# Substitutions in a minibinder against a bacterial DUF861 protein

The target was a bacterial DUF861 domain-containing protein.

Target sequence: MSASIVRLDGEVEADTSEPAGDRLIAGHPRMEVRNYFADGTQQFFAGRWSATRGKWRIRYTENELCVMTAGRVVLESTTGQRCTFGPGDAFVVPAGFVGTWEVIEDCAKIYAIFESKD

Starting binder sequence: KSELELYEESYRAIAEVRARYLAGEAGDREVIRAMRAQLHRIRMQDQPDAVPLAELVRRAERGDVRGAVAEFERILGATYAELAQ

A model of the two together, with the target as the first chain:
Amino acid sequence: MSASIVRLDGEVEADTSEPAGDRLIAGHPRMEVRNYFADGTQQFFAGRWSATRGKWRIRYTENELCVMTAGRVVLESTTGQRCTFGPGDAFVVPAGFVGTWEVIEDCAKIYAIFESKD
Amino acid sequence: KSELELYEESYRAIAEVRARYLAGEAGDREVIRAMRAQLHRIRMQDQPDAVPLAELVRRAERGDVRGAVAEFERILGATYAELAQ
Repeated sequence: MSASIVRLDGEVEADTSEPAGDRLIAGHPRMEVRNYFADGTQQFFAGRWSATRGKWRIRYTENELCVMTAGRVVLESTTGQRCTFGPGDAFVVPAGFVGTWEVIEDCAKIYAIFESKD
Repeated sequence: KSELELYEESYRAIAEVRARYLAGEAGDREVIRAMRAQLHRIRMQDQPDAVPLAELVRRAERGDVRGAVAEFERILGATYAELAQ
């Protein structure tokens, strides 16, 4: 059987959460994740993520490609790099990034994650 | 699904695959895939547990599946218990 093309749209039950209280800096952000695809080895994932206004601390253990589809966000590293992204912008948050994610306007992104076996 | 529901589901998924592993009904590869799937769910919710859970996936990949899955289950269970209070 050949594999089927997977669209990143349609009805998938969202997983919802809020940042843990000790990571929260401002606001009352809520996040939703819809994971549309995971490969057979569970190393490649693709889906959609959204969040409401707020700011929280992040630490990445994976490399993630982000393409913003709505809203506006600011990422700032603990070393002082600060970037603002809006719809159509694409960026990678690399493994080892430590900093903050701030949602200025309720936002959404398409994501892809790959985590190589070590 | 809420944070509590996510942790409940992840904890149960790992507990079930570990039970089958200990009974000889699941192999190393199936356990590692289950751990990766739950790590992704936890990671996408920006949960601090993602850091130690990612290391446990690495440990399982290096050959210590039994030890790694046991600790993975313990971490999920501890956070689930905190959320359920």

All structures and outcomes here were computed, and none has been checked by experiment.

## M44E and P48S

The first design combined M44E in binder helix 2 with P48S in helix 3, and the calculation strongly disfavored it. M44 had rested against target V33 and Y111, and P48 against target A20 and R23. The variant could not be placed reliably. A carboxylate probably suits the nonpolar surface under M44 poorly, but losing the proline may also have mattered. The starting binder remained the current lead.

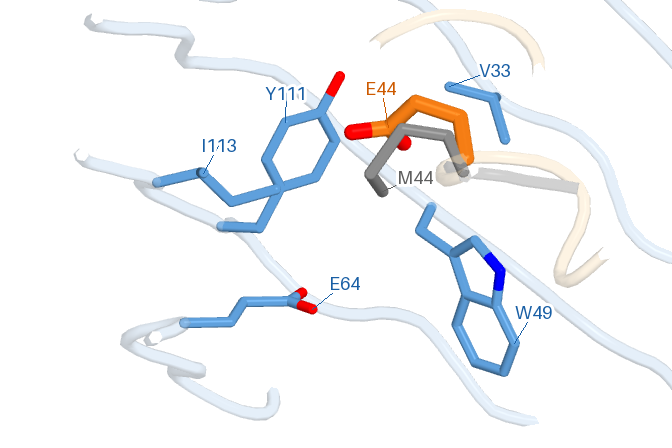
M44E laid onto the earlier pose near target V33, W49 and Y111, with the old side chain gray, the new one orange and target residues blue. In every panel, a dashed line is a polar contact in that particular model; the text goes by what most predictions agree on, which may be fewer bonds.

## K1M

At the binder's N terminus, K1M was predicted to be damaging. The lysine had formed a salt bridge with target E13 while its backbone hydrogen-bonded to target A14 and T16. Methionine cannot form that bridge, but without a dependable model of the complex, the cause of the decline stayed uncertain.

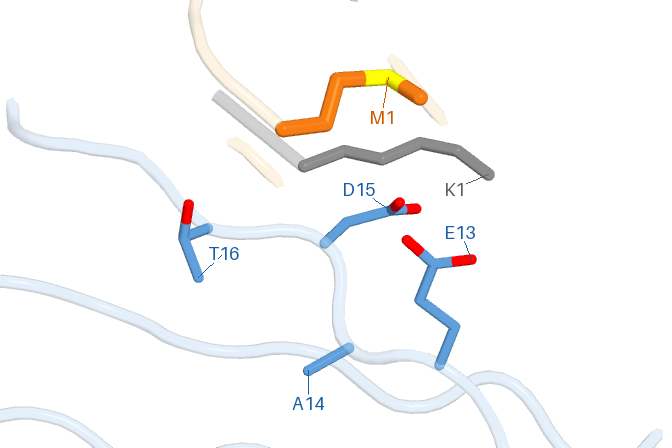
K1M beside target E13, A14, D15 and T16.

## R33F

The helix 2 substitution R33F was heavily disfavored. R33 had only grazed target G40, T41 and Q42, yet with phenylalanine there the binder found no convincing position. Such light contacts did not explain so large an effect.

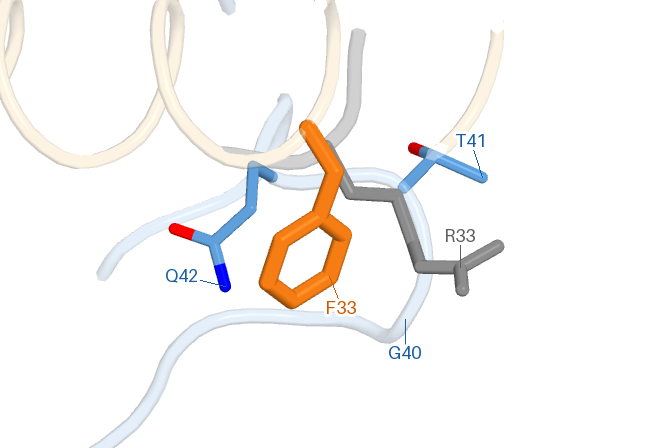
R33F near target G40, T41 and Q42.

## K1R

K1R was predicted to be tolerated, ranking about level with the current lead. Arginine kept the backbone hydrogen bonds and the salt bridge to target E13, and also paired with target D15. Elsewhere, binder H40 stopped packing against target N35. The extra charge pair brought no net gain, and K1 stayed.

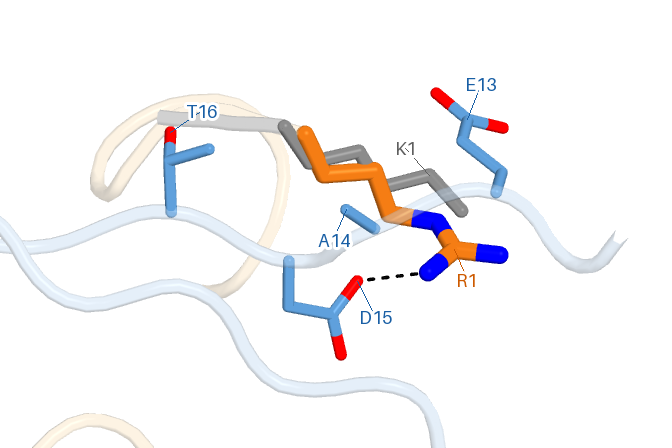
K1R alongside target E13, A14, D15 and T16.

## R36A and D46N

Together, R36A in helix 2 and D46N in the following loop were predicted to be severely damaging. R36 had hydrogen-bonded to the backbone of target T41 and lain along target Q42 and Q43. D46 had formed a salt bridge with target R23, touched target M31 and hydrogen-bonded to target W56. No trustworthy arrangement emerged, and this design could not separate the effects of the two substitutions.

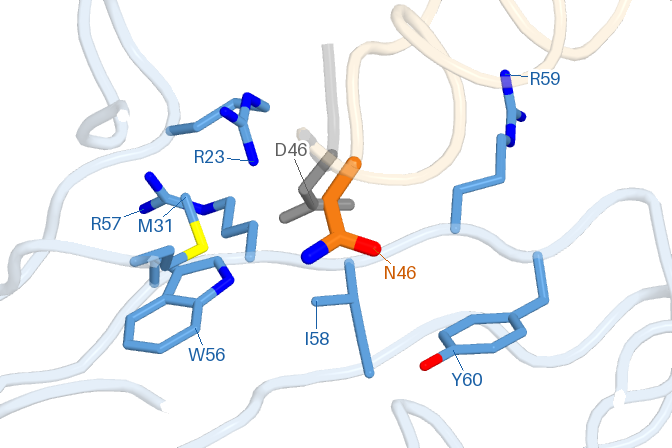
D46N among target R23, M31, W56 and I58.

## D46H

The calculation strongly favored D46H, in the loop between helices 2 and 3. Histidine gave up the salt bridge to target R23, kept the hydrogen bond to target W56, and packed against target M31, W49, W56 and I58. Nearby, the backbone of binder M44 gained a hydrogen bond to target W49, and binder Q45 came against target T16.

This aromatic and aliphatic patch probably suits a ring that can both pack and hydrogen-bond better than it suits a small carboxylate, which is costly to remove from water. The design became the current lead.

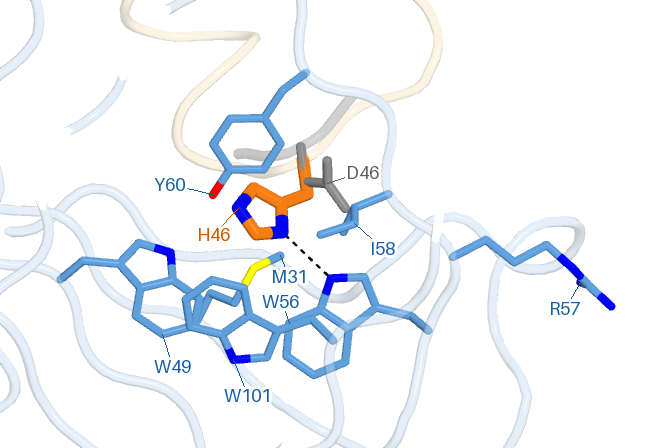
D46H among target M31, W49, W56 and I58.

## L6I

In helix 1, L6I made little difference to the prediction. Leucine had scarcely reached target D15, whereas isoleucine packed against it. Binder Q45 gained a hydrogen bond to the target T16 backbone, and binder H46 gained bonds to target S17 and W49. However, binder H40 lost its packing with target Y111, and binder M44 its contacts with target W49. These changes may have offset each other, and the current lead was retained.

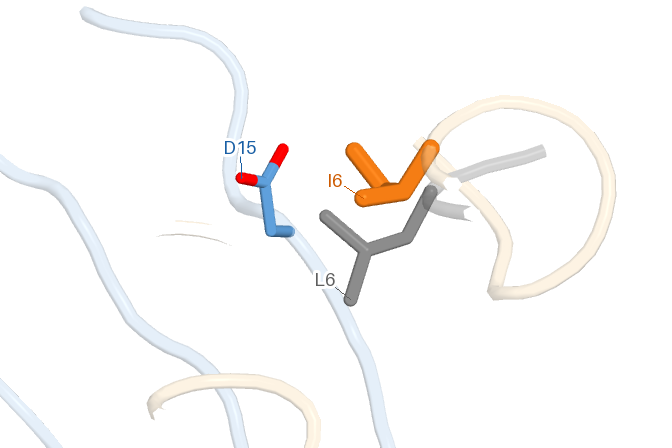
L6I next to target D15.

## S2N

S2N, in the binder's N-terminal loop, was disfavored by the calculation. Serine and asparagine alike only brushed target T16, although binder Q45 lost its packing against that residue. The contacts offered little else to explain the result, and S2 was kept.

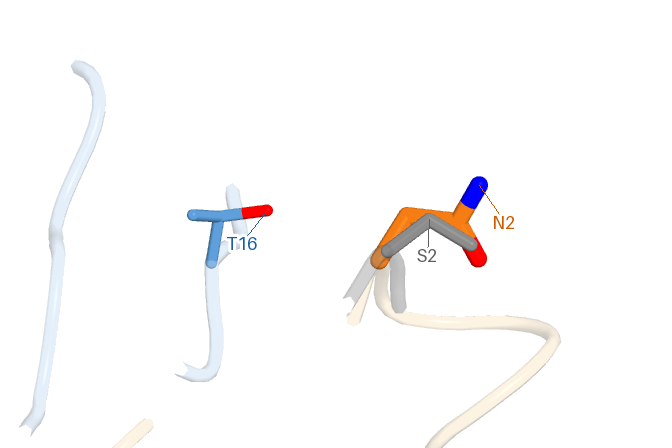
S2N next to target T16.

## E3H and R36T

Pairing E3H in helix 1 with R36T in helix 2 was predicted to be very damaging. E3 had made a backbone hydrogen bond with target T16 and leaned on target S17, while R36 had engaged the target loop from T41 to Q43. The new complex was too uncertain to interpret. Removal of R36 again accompanied a large loss, though E3H could have contributed.

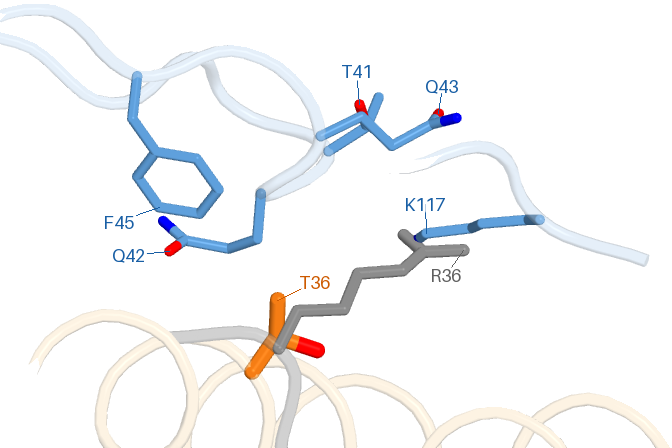
R36T near target T41, Q42, Q43 and K117.

## E3L and L6I

The helix 1 pair E3L and L6I was predicted to be advantageous. L3 preserved the backbone bond to target T16 and the packing against target S17, and I6 settled against target D15. Binder Q45 lost its hydrogen bond to the target D15 backbone and its packing with target T16.

Because L6I alone had been neutral, the gain seemed to require E3L, by itself or in concert with I6. Removing a negative charge near target D15 and E18 might have helped, although the contacts at position 3 were unchanged. Both substitutions joined D46H in the current lead.

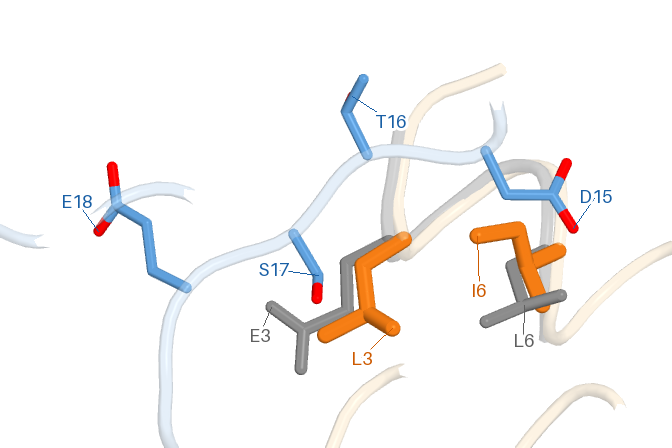
E3L and L6I along target D15, T16, S17 and E18.

## R36S

On its own, R36S was strongly disfavored. Serine still touched target Q42 and formed a hydrogen bond to target K117, but it lost the bond to the target T41 backbone and the packing against target Q43. Binder E61 gained a salt bridge with target K117, while binder R58 stopped packing against target D118.

This design isolated position 36. Arginine's reach and terminal hydrogen-bond donors probably let it hold the target loop in a way that short side chains cannot, which would also fit the designs carrying alanine and threonine there.

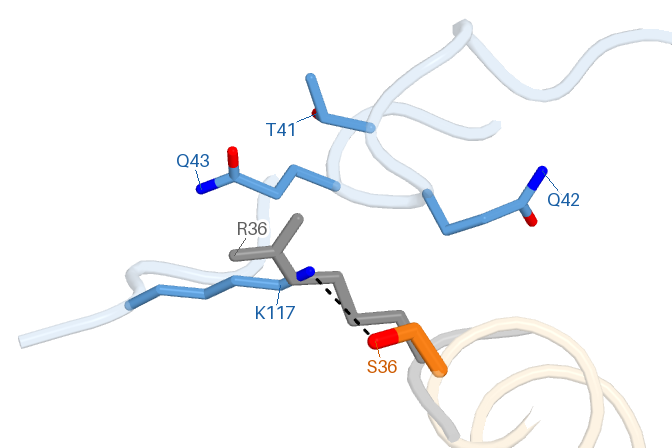
R36S beside target T41, Q42, Q43 and K117.

## K1E and R58T

The calculation disfavored K1E combined with the helix 3 substitution R58T. E1 retained the backbone hydrogen bonds and packed against target D15, but put a negative charge close to target E13. T58 made no lasting target contact, whereas arginine had formed a salt bridge with target D118. Binder Q45 also lost its bond to the target S17 backbone. Charge repulsion, the missing helix 3 contact, or both could have been responsible.

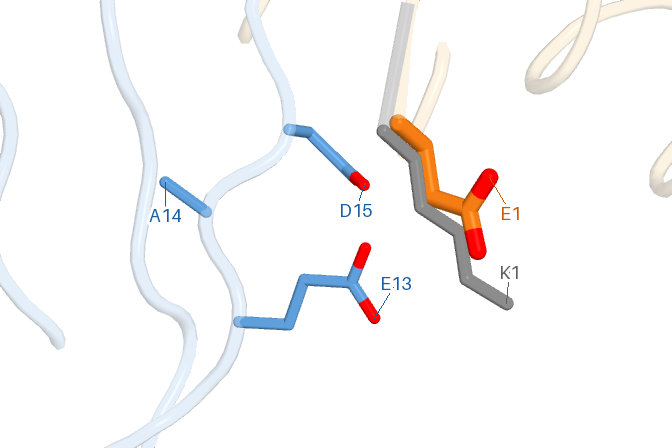
K1E near target E13, A14 and D15.

## S2R

S2R was predicted to be tolerated, with no clear change from the current lead. Serine had made only glancing contact with target T16, and arginine brought its positive charge near target R30. An exposed, flexible side chain may accommodate such a neighbor at little cost. The substitution was not carried forward.

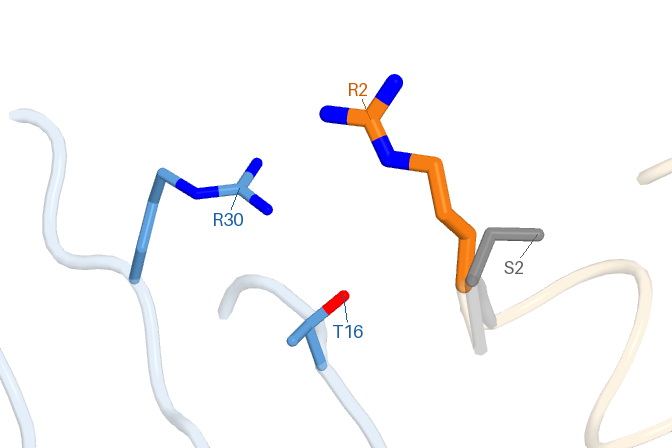
S2R with target T16 and R30.

## R43H

The calculation was essentially indifferent to R43H in helix 2. Arginine had hydrogen-bonded to target T61 and formed salt bridges with target E62 and E115. Histidine instead packed against target Y60 and hydrogen-bonded to target E64. One set of interactions apparently compensated for the other, and the current lead kept R43.

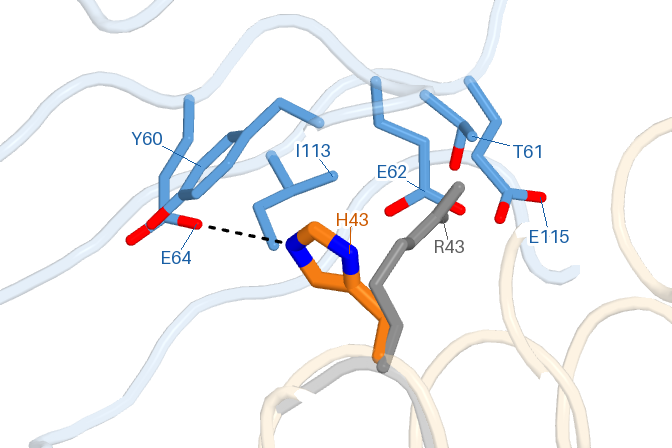
R43H among target Y60, T61, E62, E64 and E115.

## K1I

Back at the N terminus, K1I was predicted to be neutral. In the current lead, K1 touched target E13 without a salt bridge. Isoleucine packed against target E13 and D15 and preserved the backbone bonds to target A14 and T16. A positive charge therefore seemed dispensable here, leaving methionine's result in the starting binder unexplained. K1 was retained.

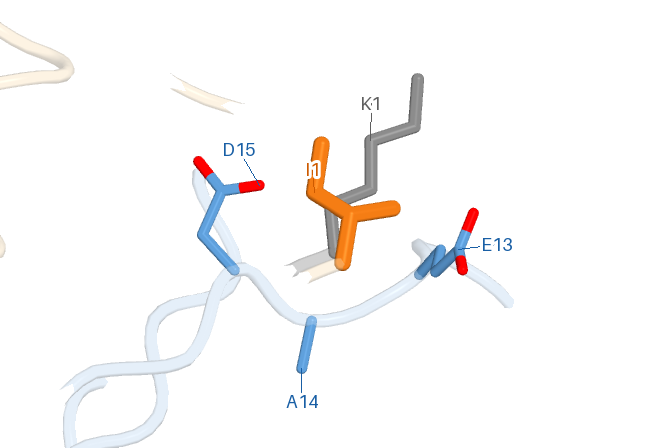
K1I beside target E13, A14 and D15.

## R58K

In helix 3, R58K was favored by the calculation. Arginine had both packed against target D118 and formed a salt bridge with it, while lysine kept only the packing. A positive charge remained near the target's acidic C terminus, but the contacts did not account for the improvement. This design became the current lead.

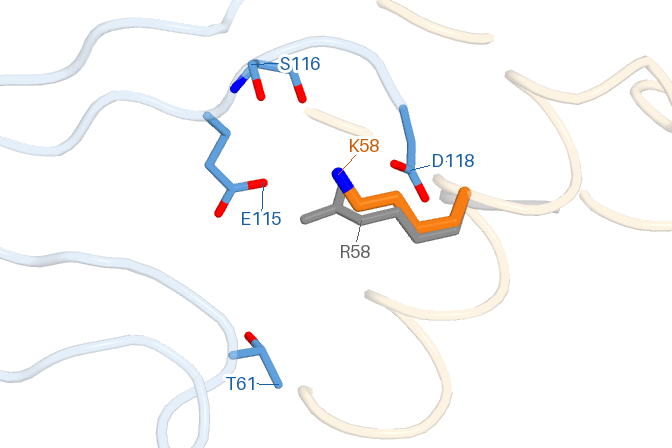
R58K near target T61, E115, S116 and D118.

## E3L, L6I, D46H and R58K together

The best design overall carried E3L, L6I, D46H and R58K. It was strongly favored over the starting binder, and its interface was modelled with confidence.

Final binder sequence: KSLLEIYEESYRAIAEVRARYLAGEAGDREVIRAMRAQLHRIRMQHQPDAVPLAELVKRAERGDVRGAVAEFERILGATYAELAQ

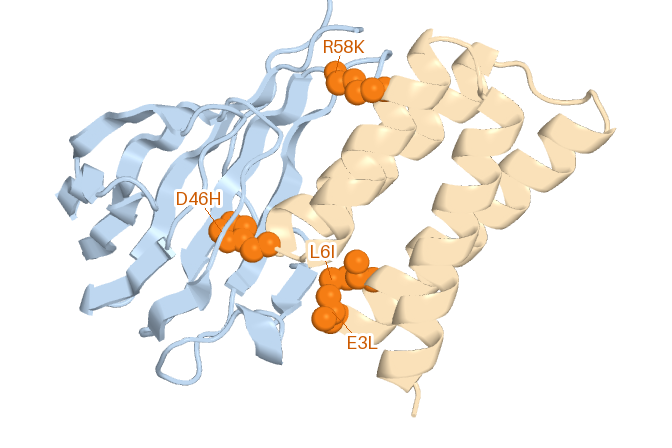
The whole final complex, with the target pale blue, the binder pale orange and the side chains that differ from the start as orange spheres.

## What this target wants from a binder

The predictions most clearly favored two binder residues: histidine at 46, packed among target M31, W49, W56 and I58 and hydrogen-bonded to W56, and arginine at 36, reaching the target loop from T41 to Q43. Between them, binder H40 and M44 covered a largely hydrophobic surface including target V33, F45 and Y111, although neither was tested alone. Position 43 accepted arginine or histidine, each finding acidic partners.

At the binder's N terminus, the models paired the backbone with target A14 and T16. They accepted lysine, arginine or isoleucine at position 1 and favored leucine at 3 together with isoleucine at 6. At position 58, beside target D118, they preferred lysine to arginine.

The predictions argued against shortening R36, and against R33F, K1M and S2N. Glutamate at 44 or at 1 also looked unpromising, facing nonpolar and acidic target surfaces respectively, though each was seen only alongside another substitution. Extra salt bridges were a poor guide to predicted binding, since both D46H and R58K were favored despite giving one up.